Scientist: A glutamate on one strand of the target, a lipid/polyisoprenoid-binding YceI-like domain-containing protein, meets both an arginine and the backbone of our nanobody.

The target is MGIFGRKNTTDTTSTTATAPTAAVSPELAALTGTYTIDPAHTTIGFVARHAMVTNVKGGFQEFEGTLHLDGGDPAKSSAVIEVRMDSIDTGSSDRDTHLKSSDFFKTDEFPTMTFRSTKAEALGGDDYRITGDLSLLGVTKPLSIDLEFNGAARDPFGNERVGFEGKTEILRSEWGLTWNAALETGGVLVSDKIKLVFDISAIKQA

The starting nanobody is QVQLVESGGGLVQPGRSLRLSCAASGYSISLRVMAWYRQAPGKQRELVASIFSAGFTVYADSVKGRFTISRDNGKNTVYLQMNSLKPEDTAVYYCNVGQNEYWGQGTQVTVSS

Here is the predicted structure of the unmutated complex.
């Protein structure tokens, strides 16, 4: 039963001291529910080191996801995210075409990358870790993602929103992505370590 | 043009079962999240169940253990098996693709003695 004494609205200075017991924060408990990822305000991105000196940044433009948040017991929270691999965008159409090809992601054969959580942990404050199975190129392996809760708000249309930032690192070779051929940019080496970065906005379902 | 057509609704007694179908045309559902929503009179539309292309499912707490969502991509169709129906399940049920991208016109389910 995790309690996070964070103010979810702006403005008035009113604060209520919450006892340090195992009591559930009413503000966090009120966030409990099912949320749908809002693709218009979400990014799912990655960073790869190219030729040991340059970062290549990219992202995926099409994805869908559902979160279950339990504000009274964060360990009961869960997430499922499914990414369309052919939506990859690195800012270079030639590179994107190559990344979708049989040399890399084989998006015709493996059209989606999925993450299904198996464990959630409160790390203190607004920090969390979600562990789950990442399926990529037909290979499923566990992955932990560090998350920061950025808050909750009601938007002008009446939607209840939550925000998270997430990051993690993977070794692409663990999912079988070991090919290291020249990219159209002239580089011949792409780092095995890939940084995954997420900026998540999700809307509560009734 | 894209159509989602729901069917299988009706009037049933409490404790009975119904199976809803949602047939899609003009659009392939094979790589999309499909969902069932419901709306009772005077209430907001609420998520009942969703199914991901990889087969993962999500259910509202009020229906867990009673309802099962499934898909047949070869028939471009999504199903909702509704068991142990209760009066509070009375609503218009809507099929959805792409988390609000396309909606069906709905099928009425009424659970009443």
């Amino acid at each position: 039963m995790g309690i996070f004494g964070r103010k979810n609205t702006t403005d008035t200075t009113s604060t209520t001291a919450t006892a340090p017991t195992a009591a559930v924060s009413p503000e966090l408990a009120a966030l409990t529910g099912t949320y749908t990822i809002d693709p218009a305000h979400t990014t799912i991105g990655f960073v790869a080191r190219h030729a040991m000196v340059t970062n290549v940044k990219g992202g995926f433009q099409e994805f869908e996801g559902t979160l279950h948040l339990d504000g009274g017991d964060p360990a009961k929270s869960s997430a499922v995210i499914e990414v369309r691999m052919d939506s990859i965008d690195t800012g270079s159409s030639d590179r994107d075409t190559h990344l979708k090809s049989s040399d890399f992601f084989k998006t015709d054969e493996f059209p989606t990358m999925t993450f299904r959580s198996t464990k959630a942990e409160a790390l203190g404050g607004d920090d969390y870790r979600i562990t789950g199975d990442l399926s990529l190129l037909g290979v499923t392996k566990p992955l932990s993602i560090d998350l920061e809760f950025n808050g909750a708000a009601r938007d002008p249309f009446g939607n209840e929103r939550v925000g998270f930032e997430g990051k993690t690192e993977i070794l692409r070779s663990e999912w079988g992505l070991t090919w290291n051929a020249a990219l159209e940019t002239g580089g011949v080496l792409v780092s095995d370590k890939i940084k995954l970065v997420f900026d998540i906005s999700a809307i509560k379902q009734a | 043009q894209v159509q989602l057509v729901e069917s299988g609704g009706g009037l049933v007694q409490p404790g009975r079962s119904l199976r809803l179908s949602c047939a899609a045309s003009g659009y392939s559902i094979s790589l999309r999240v499909m969902a069932w929503y419901r709306q009772a009179p005077g209430k907001q539309r609420e998520l009942v169940a969703s199914i991901f292309s990889a087969g993962f499912t999500v259910y509202a707490d009020s229906v867990k253990g009673r309802f099962t969502i499934s898909r047949d991509n070869g028939k471009n169709t999504v199903y909702l098996q509704m068991n142990s129906l209760k009066p509070e399940d009375t609503a218009v049920y809507y099929c959805n693709v792409g988390q609000n991208e396309y909606w069906g016109q709905g099928t009425q389910v009424t659970v009443s003695s």

Colleague: That is the target's Glu64, paired with the binder's Arg32, numbering sequentially along each chain, without an antibody scheme. Every structure and every shift in binding here is computed, and none is verified by measurement.

Scientist: The first round is Val33→Lys in CDR1. The valine rests against Glu64 and hydrogen-bonds to it through its backbone. Would the complex be more or less stable?

Colleague: Much less stable, in the prediction, with no reliable binding arrangement. Lysine might seem to suit a glutamate, but there is probably too little room for it.

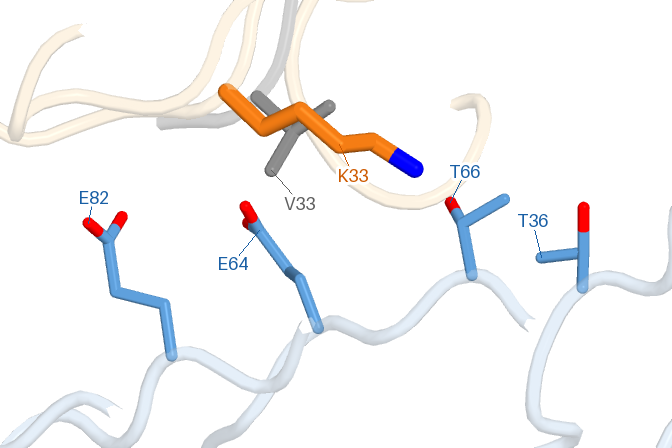
Val33→Lys near the target's Glu64 and Thr66, with the old side chain gray, the new one orange and target residues blue. Dashes in these pictures mark polar contacts in a single prediction; some don't hold up in repeat predictions, and the text doesn't count them.

Scientist: Take Leu31→Tyr/Val33→His/Phe56→Glu. Leu31 in CDR1 lies against the target's Arg84 and Pro111, Val33 against Glu64, and Phe56 in CDR2 against Val80 and Arg116. Affinity-enhancing or reducing?

Colleague: Expected to be strongly reducing, with no dependable placement. Crowding at 33 or a charge beside Val80 could be responsible, but the mutations can't be separated.

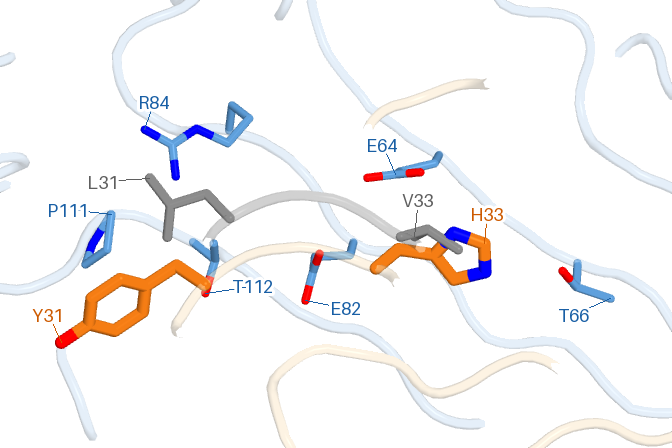
Leu31→Tyr and Val33→His near the target's Glu64, Arg84 and Pro111.

Scientist: Does Phe56→Leu, replacing that ring against Val80 and Arg116, show enhanced affinity?

Colleague: Yes, greatly enhanced in the model, making it the best design so far. Leucine nestles against the target's Val80 and Thr114. The binder's Thr57 gains a backbone hydrogen bond to Arg116, and framework residues Tyr37 and Leu47 reach Gln205 and Thr34, though some contacts go, including Leu31's with Pro111. A smaller hydrophobic side chain probably lets the binder sit better on the strands.

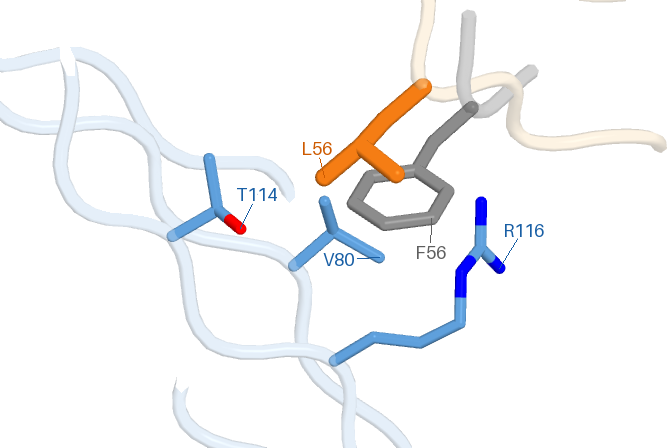
Phe56→Leu with the target's Val80, Thr114 and Arg116.

Scientist: With Leu56 kept, consider Ala54→Gly/Gly55→Asn in CDR2. Ala54's backbone bonds to the target's Glu82, while Gly55 has no lasting contact. Does binding rise?

Colleague: No, it is predicted to fall steeply, and no convincing complex forms. Glycine permits backbone angles that other residues resist, so moving it may distort the turn.

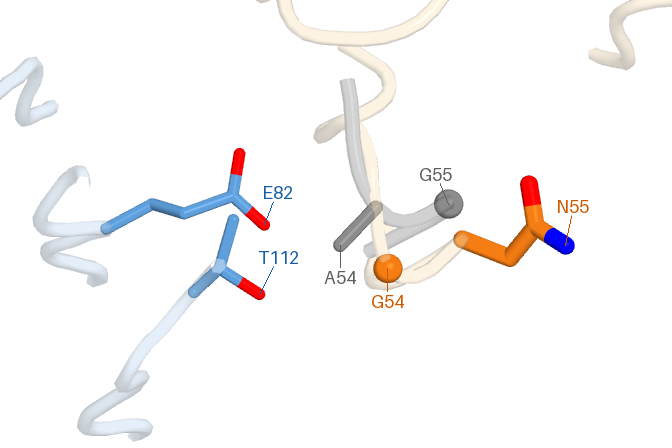
Ala54→Gly/Gly55→Asn near the target's Glu82 and Thr112.

Scientist: Thr57 in CDR2 has that backbone bond to Arg116. Does Thr57→Gly give better affinity than the best design so far?

Colleague: No, far poorer predicted affinity, and the placement becomes uncertain. The contacts don't explain it, since glycine could make the same bond. Perhaps branched threonine helps hold the backbone extended.

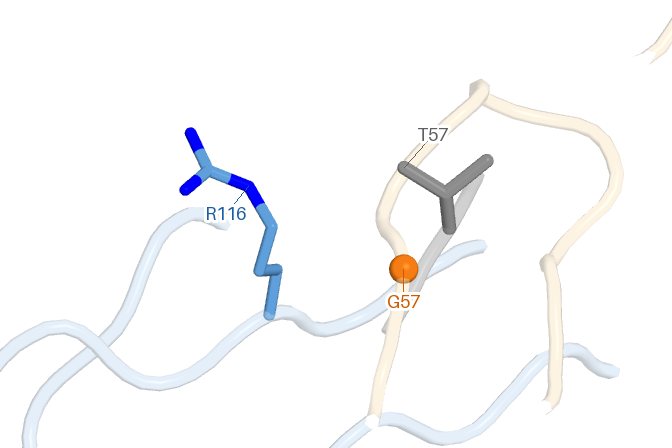
Thr57→Gly beside the target's Arg116.

Scientist: In CDR2, Ser50 grazes the target's Thr66, Gly55 has no regular partner, and Val58 leans on Val80. Briefly: Ser50→Glu/Gly55→Asn/Val58→Ile and binding?

Colleague: Predicted to impair it badly. The binder docks differently, with Glu50 brushing the target's Lys57, Asn55 brushing Glu165 and Gly166, and Ile58 making no stable contact. Asn55 recurs from an earlier loss, which makes it a suspect.

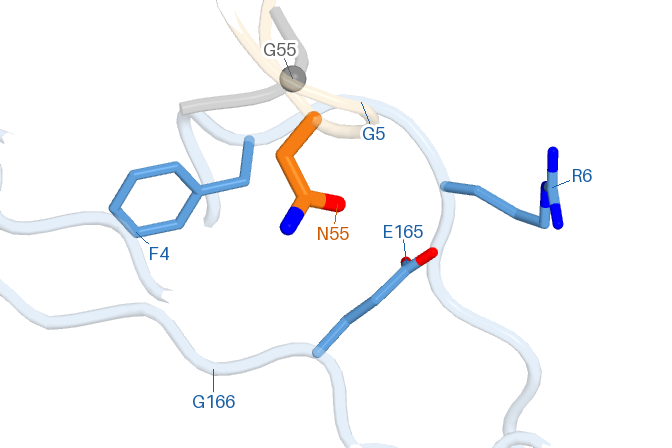
Gly55→Asn near the target's Glu165 and Gly166, with the old binder overlaid on the new pose.

Scientist: Suppose Ala54→Gly/Gly55→Asn/Val58→Ile goes in, changing the turn by Glu82 and the valine on Val80. Is the complex more or less stable?

Colleague: Computed to be far less stable, with no trustworthy arrangement. Ile58 doesn't rescue the altered turn. Asn55 is again the common thread, although it never appears alone.

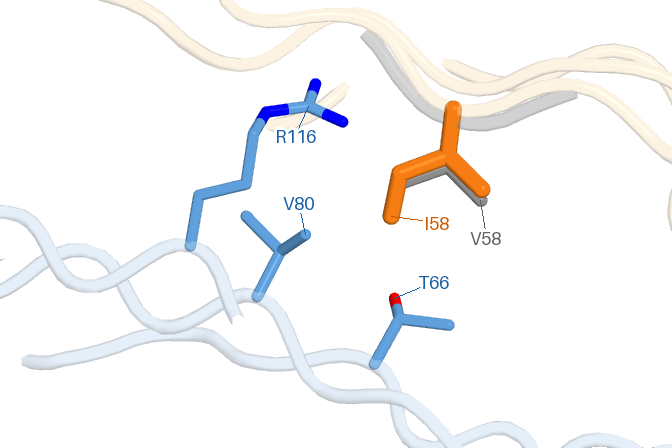
Val58→Ile with the target's Thr66, Val80 and Arg116.

Scientist: Now Phe52→Tyr/Leu56→Tyr/Gly98→Glu. Phe52 in CDR2 covers the target's Gly65, Thr66, Val80 and Glu82. Leu56 meets Val80 and Thr114, and Gly98 in CDR3 just reaches Glu64. Enhancing or reducing?

Colleague: Expected to be sharply reducing, with no settled binding mode. Plausible causes are a buried hydroxyl at 52, renewed bulk at 56, and repulsion between Glu98 and Glu64.

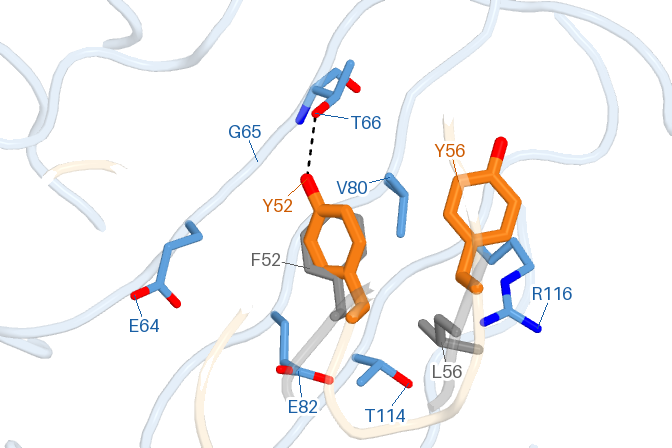
Phe52→Tyr and Leu56→Tyr near the target's Thr66, Val80, Glu82 and Thr114.

Scientist: Ser53 in CDR2 bonds to Glu82 through both backbone and hydroxyl, Thr57 bonds to Arg116, and Gly98 skims Glu64. Does Ser53→Arg/Thr57→Asp/Gly98→Leu show enhanced affinity?

Colleague: No, heavily diminished in the prediction, which can't place the binder reliably. Arg53 and Asp57 look like charge partners for Glu82 and Arg116, but fit may matter more than charge here.

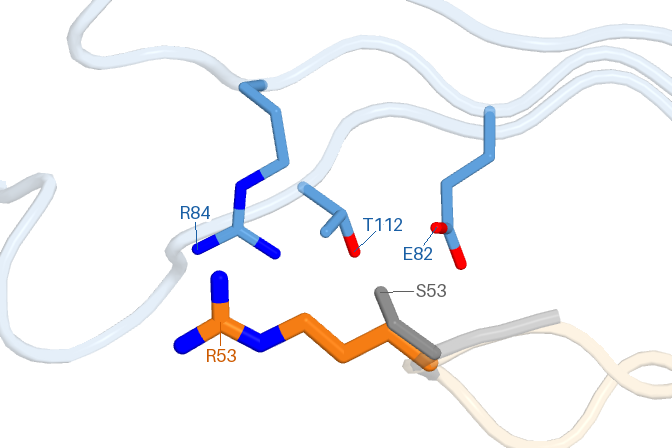
Ser53→Arg near the target's Glu82 and Arg84, with the variant overlaid on the earlier pose.

Scientist: And Ser53→Tyr alone, replacing the serine bonded to Glu82? Does binding rise?

Colleague: No, modelled binding falls a long way, again without a credible complex. This isolates position 53. Tyrosine keeps a hydroxyl but carries it much farther out, so the site probably needs a small polar residue.

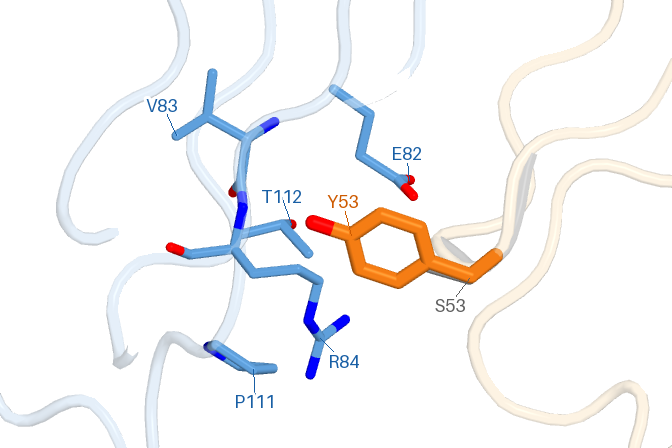
Ser53→Tyr near the target's Glu82, Arg84 and Pro111, with the variant overlaid on the earlier pose.

Scientist: Val33 still lies on Glu64 with its backbone bond, and Ser50 hardly reaches Thr66. Does Val33→Gly/Ser50→Glu give better affinity?

Colleague: Yes, better predicted affinity, and it becomes the best design so far. Gly33 retains the backbone bond, and Glu50 hydrogen-bonds to Thr66. The binder's Ser53 switches its bonds from Glu82 to Glu64, Ala54 settles against Glu82, and Arg32 loses its salt bridge. Removing the valine may make room for Ser53 at Glu64, while the longer glutamate spans the gap to Thr66. Neither mutation can take sole credit.

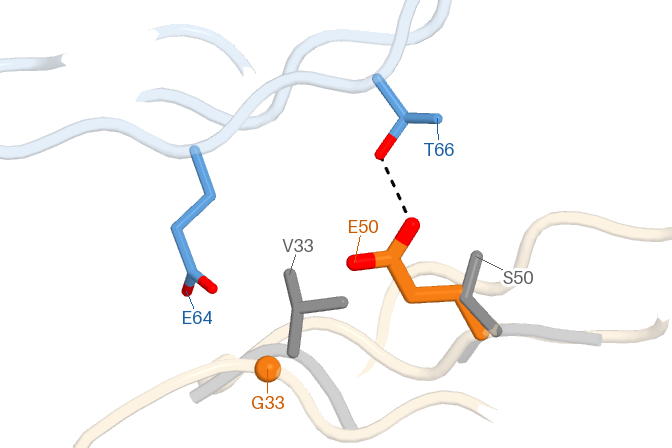
Val33→Gly/Ser50→Glu with the target's Glu64 and Thr66.

Scientist: On that design, Arg32 only brushes Glu64. In CDR3, Asn96's side chain and Gly98's backbone bond to the target's Gln205. Briefly: Arg32→Val/Asn96→Leu/Gly98→Ile and binding?

Colleague: Expected to impair it severely. Val32 stays marginal, Leu96 scarcely reaches Gln205, and Ile98 lies against Thr36. The binder's Gln99 loses its hold on Thr36 and Ile37, and Leu47 leaves Thr34. The new packing probably can't repay the lost hydrogen bonds to Gln205.

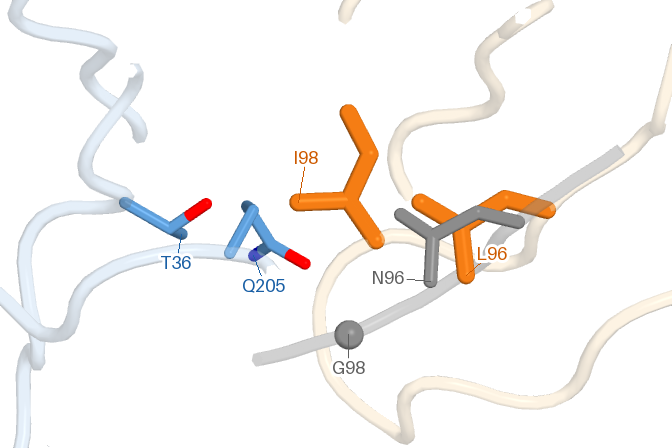
Gly98→Ile and Asn96→Leu with the target's Thr36 and Gln205.

Scientist: Gly33 bonds to Glu64 and Glu50 to Thr66. Leu56 contacts Val80, Glu82 and Thr114, with a backbone bond to Glu82. With Gly33→Ala/Glu50→Ser/Leu56→Phe, is the complex more or less stable?

Colleague: Much less stable, by the prediction, and the binder shifts. Ala33 keeps the backbone bond and presses on Glu64, Ser50 lets go of Thr66, and Phe56 returns to Val80 and Arg116. Arg32's salt bridge reappears, but Tyr37 and Leu47 lose their contacts, and Ser53 its backbone bond to Glu64. This resembles the starting interface, suggesting that the salt bridge is worth less than the broader fit.

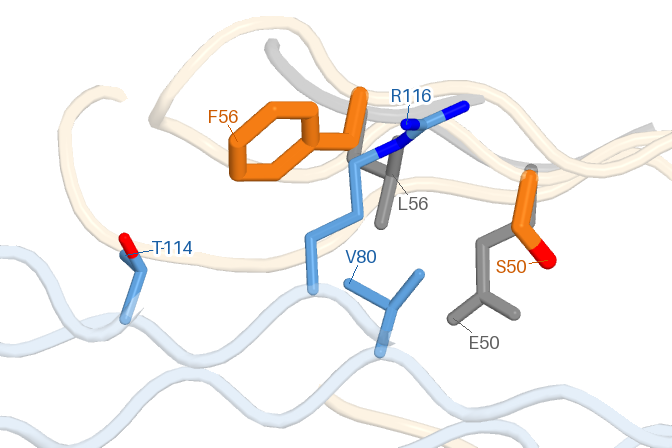
Leu56→Phe and Glu50→Ser with the target's Val80, Thr114 and Arg116, the old binder overlaid on the new pose.

Scientist: Take Leu31→Val/Ala54→Gly/Val58→Ile. Leu31 has no persistent contact now, Ala54 lies against Glu82 and bonds to it through the backbone, and Val58 touches Val80. Enhancing or reducing?

Colleague: Expected to be enhancing, so this is now the best design so far. Val31 grazes Glu64, Gly54 keeps the Glu82 bond, and Ile58 spans both Thr66 and Val80. The binder's Ser30 gains a backbone bond to Arg84, and Tyr37 reaches Ala206, though Asn100 loses its bond there. Isoleucine's extra carbon may fill a gap, but the credit is shared. Gly54 and Ile58 fared poorly alongside Asn55, which adds to the suspicion of that asparagine, although the background has also changed.

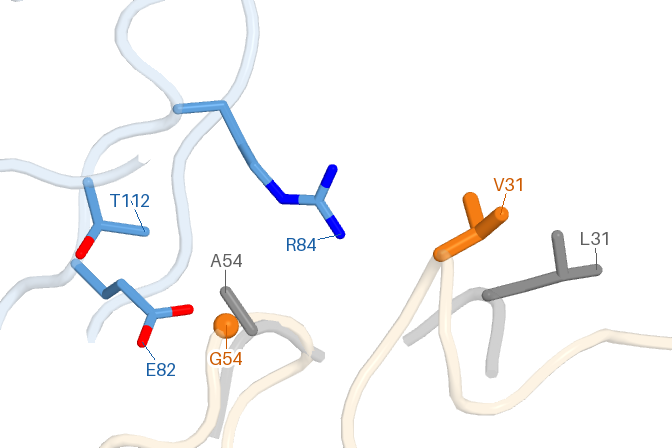
Ala54→Gly and Leu31→Val near the target's Glu82, Arg84 and Thr112.

Scientist: In that design, the backbones of Thr57 and Gly98 bond to Arg116 and Gln205 respectively. Does Thr57→Leu/Gly98→Phe show enhanced affinity?

Colleague: No, predicted affinity is diminished. Leu57 preserves its bond, but Phe98 gives up Gln205 to lie on Thr36 and Glu64. The binder's Asn96 also loses Gln205, and Ser30 and Ser53 lose their bonds to Arg84. The ring may wedge the surfaces apart, though Leu57 could contribute.

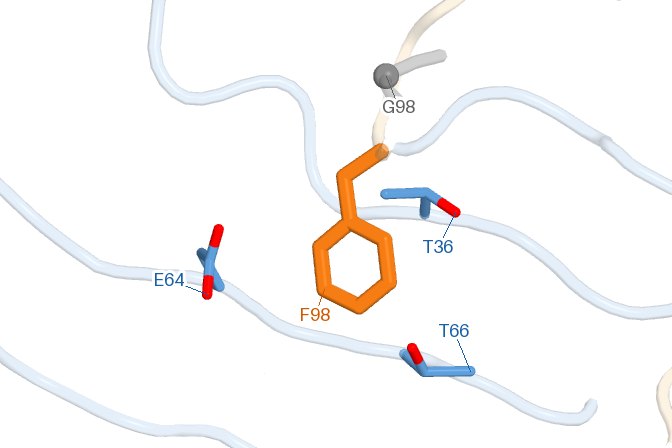
Gly98→Phe with the target's Thr36, Glu64 and Thr66.

Scientist: Gly54's backbone bonds to Glu82. Asn100 in CDR3 bonds to the target's Lys204 backbone and to Gln205, which it also lies against. Does binding rise after Gly54→Tyr/Asn100→Thr?

Colleague: No, it is computed to fall sharply. Tyr54 keeps the Glu82 bond, adds one to Arg84, and nestles among Arg84, Pro111 and Thr112. However, Thr100 only skims Gln205, and the Ser30 bond to Arg84, the Gly55 bond to Glu82 and the Tyr37 contact with Ala206 disappear. Either a weakened CDR3 anchor or a disturbed turn could outweigh the tyrosine's gains.

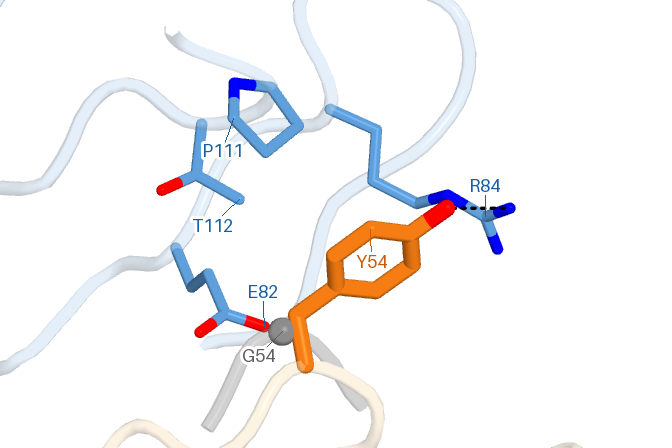
Gly54→Tyr with the target's Glu82, Arg84, Pro111 and Thr112.

Scientist: Which design comes out best overall?

Colleague: The one carrying Leu31→Val/Val33→Gly/Ser50→Glu/Ala54→Gly/Phe56→Leu/Val58→Ile. It is predicted to bind far better than the start, with a confidently modelled interface.

Its sequence is QVQLVESGGGLVQPGRSLRLSCAASGYSISVRGMAWYRQAPGKQRELVAEIFSGGLTIYADSVKGRFTISRDNGKNTVYLQMNSLKPEDTAVYYCNVGQNEYWGQGTQVTVSS

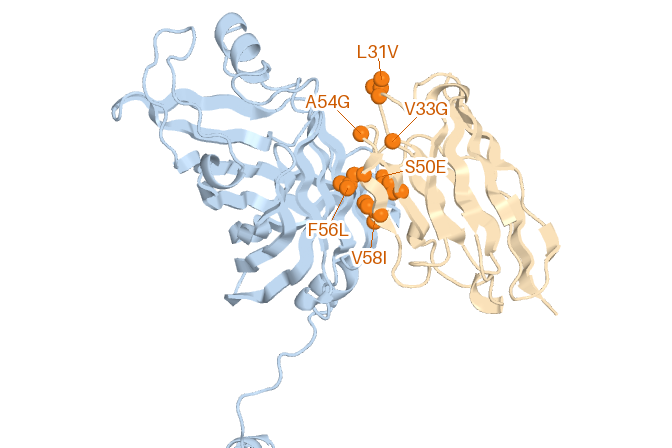
The whole final complex, with the target pale blue, the binder pale orange and side chains that differ from the start as orange spheres.

Scientist: So what does this target want from a binder?

Colleague: The predictions favor a close fit against its strands. On the binder, that means glycine at 33 and serine at 53 for the target's Glu64, glycines at 54 and 55 offering backbone bonds to Glu82, and threonine at 57 beside Arg116. Phe52, Leu56 and Ile58 supply hydrophobic cover around Val80, while Glu50 reaches Thr66.

CDR3 provides another anchor, with Asn96, Gly98 and Asn100 bonding to Gln205, and Gln99 bonding to Ile37's backbone. Framework residues Tyr37 and Leu47 widen the footprint.

The predictions argue against large side chains at 33 and 53, an aromatic ring at 56 and glycine at 57. Asparagine at 55 and bulk at 98 also look unfavorable, though they appear only alongside other mutations. A possible charge pair or extra packing seems a poor trade when it costs the existing hydrogen bonds.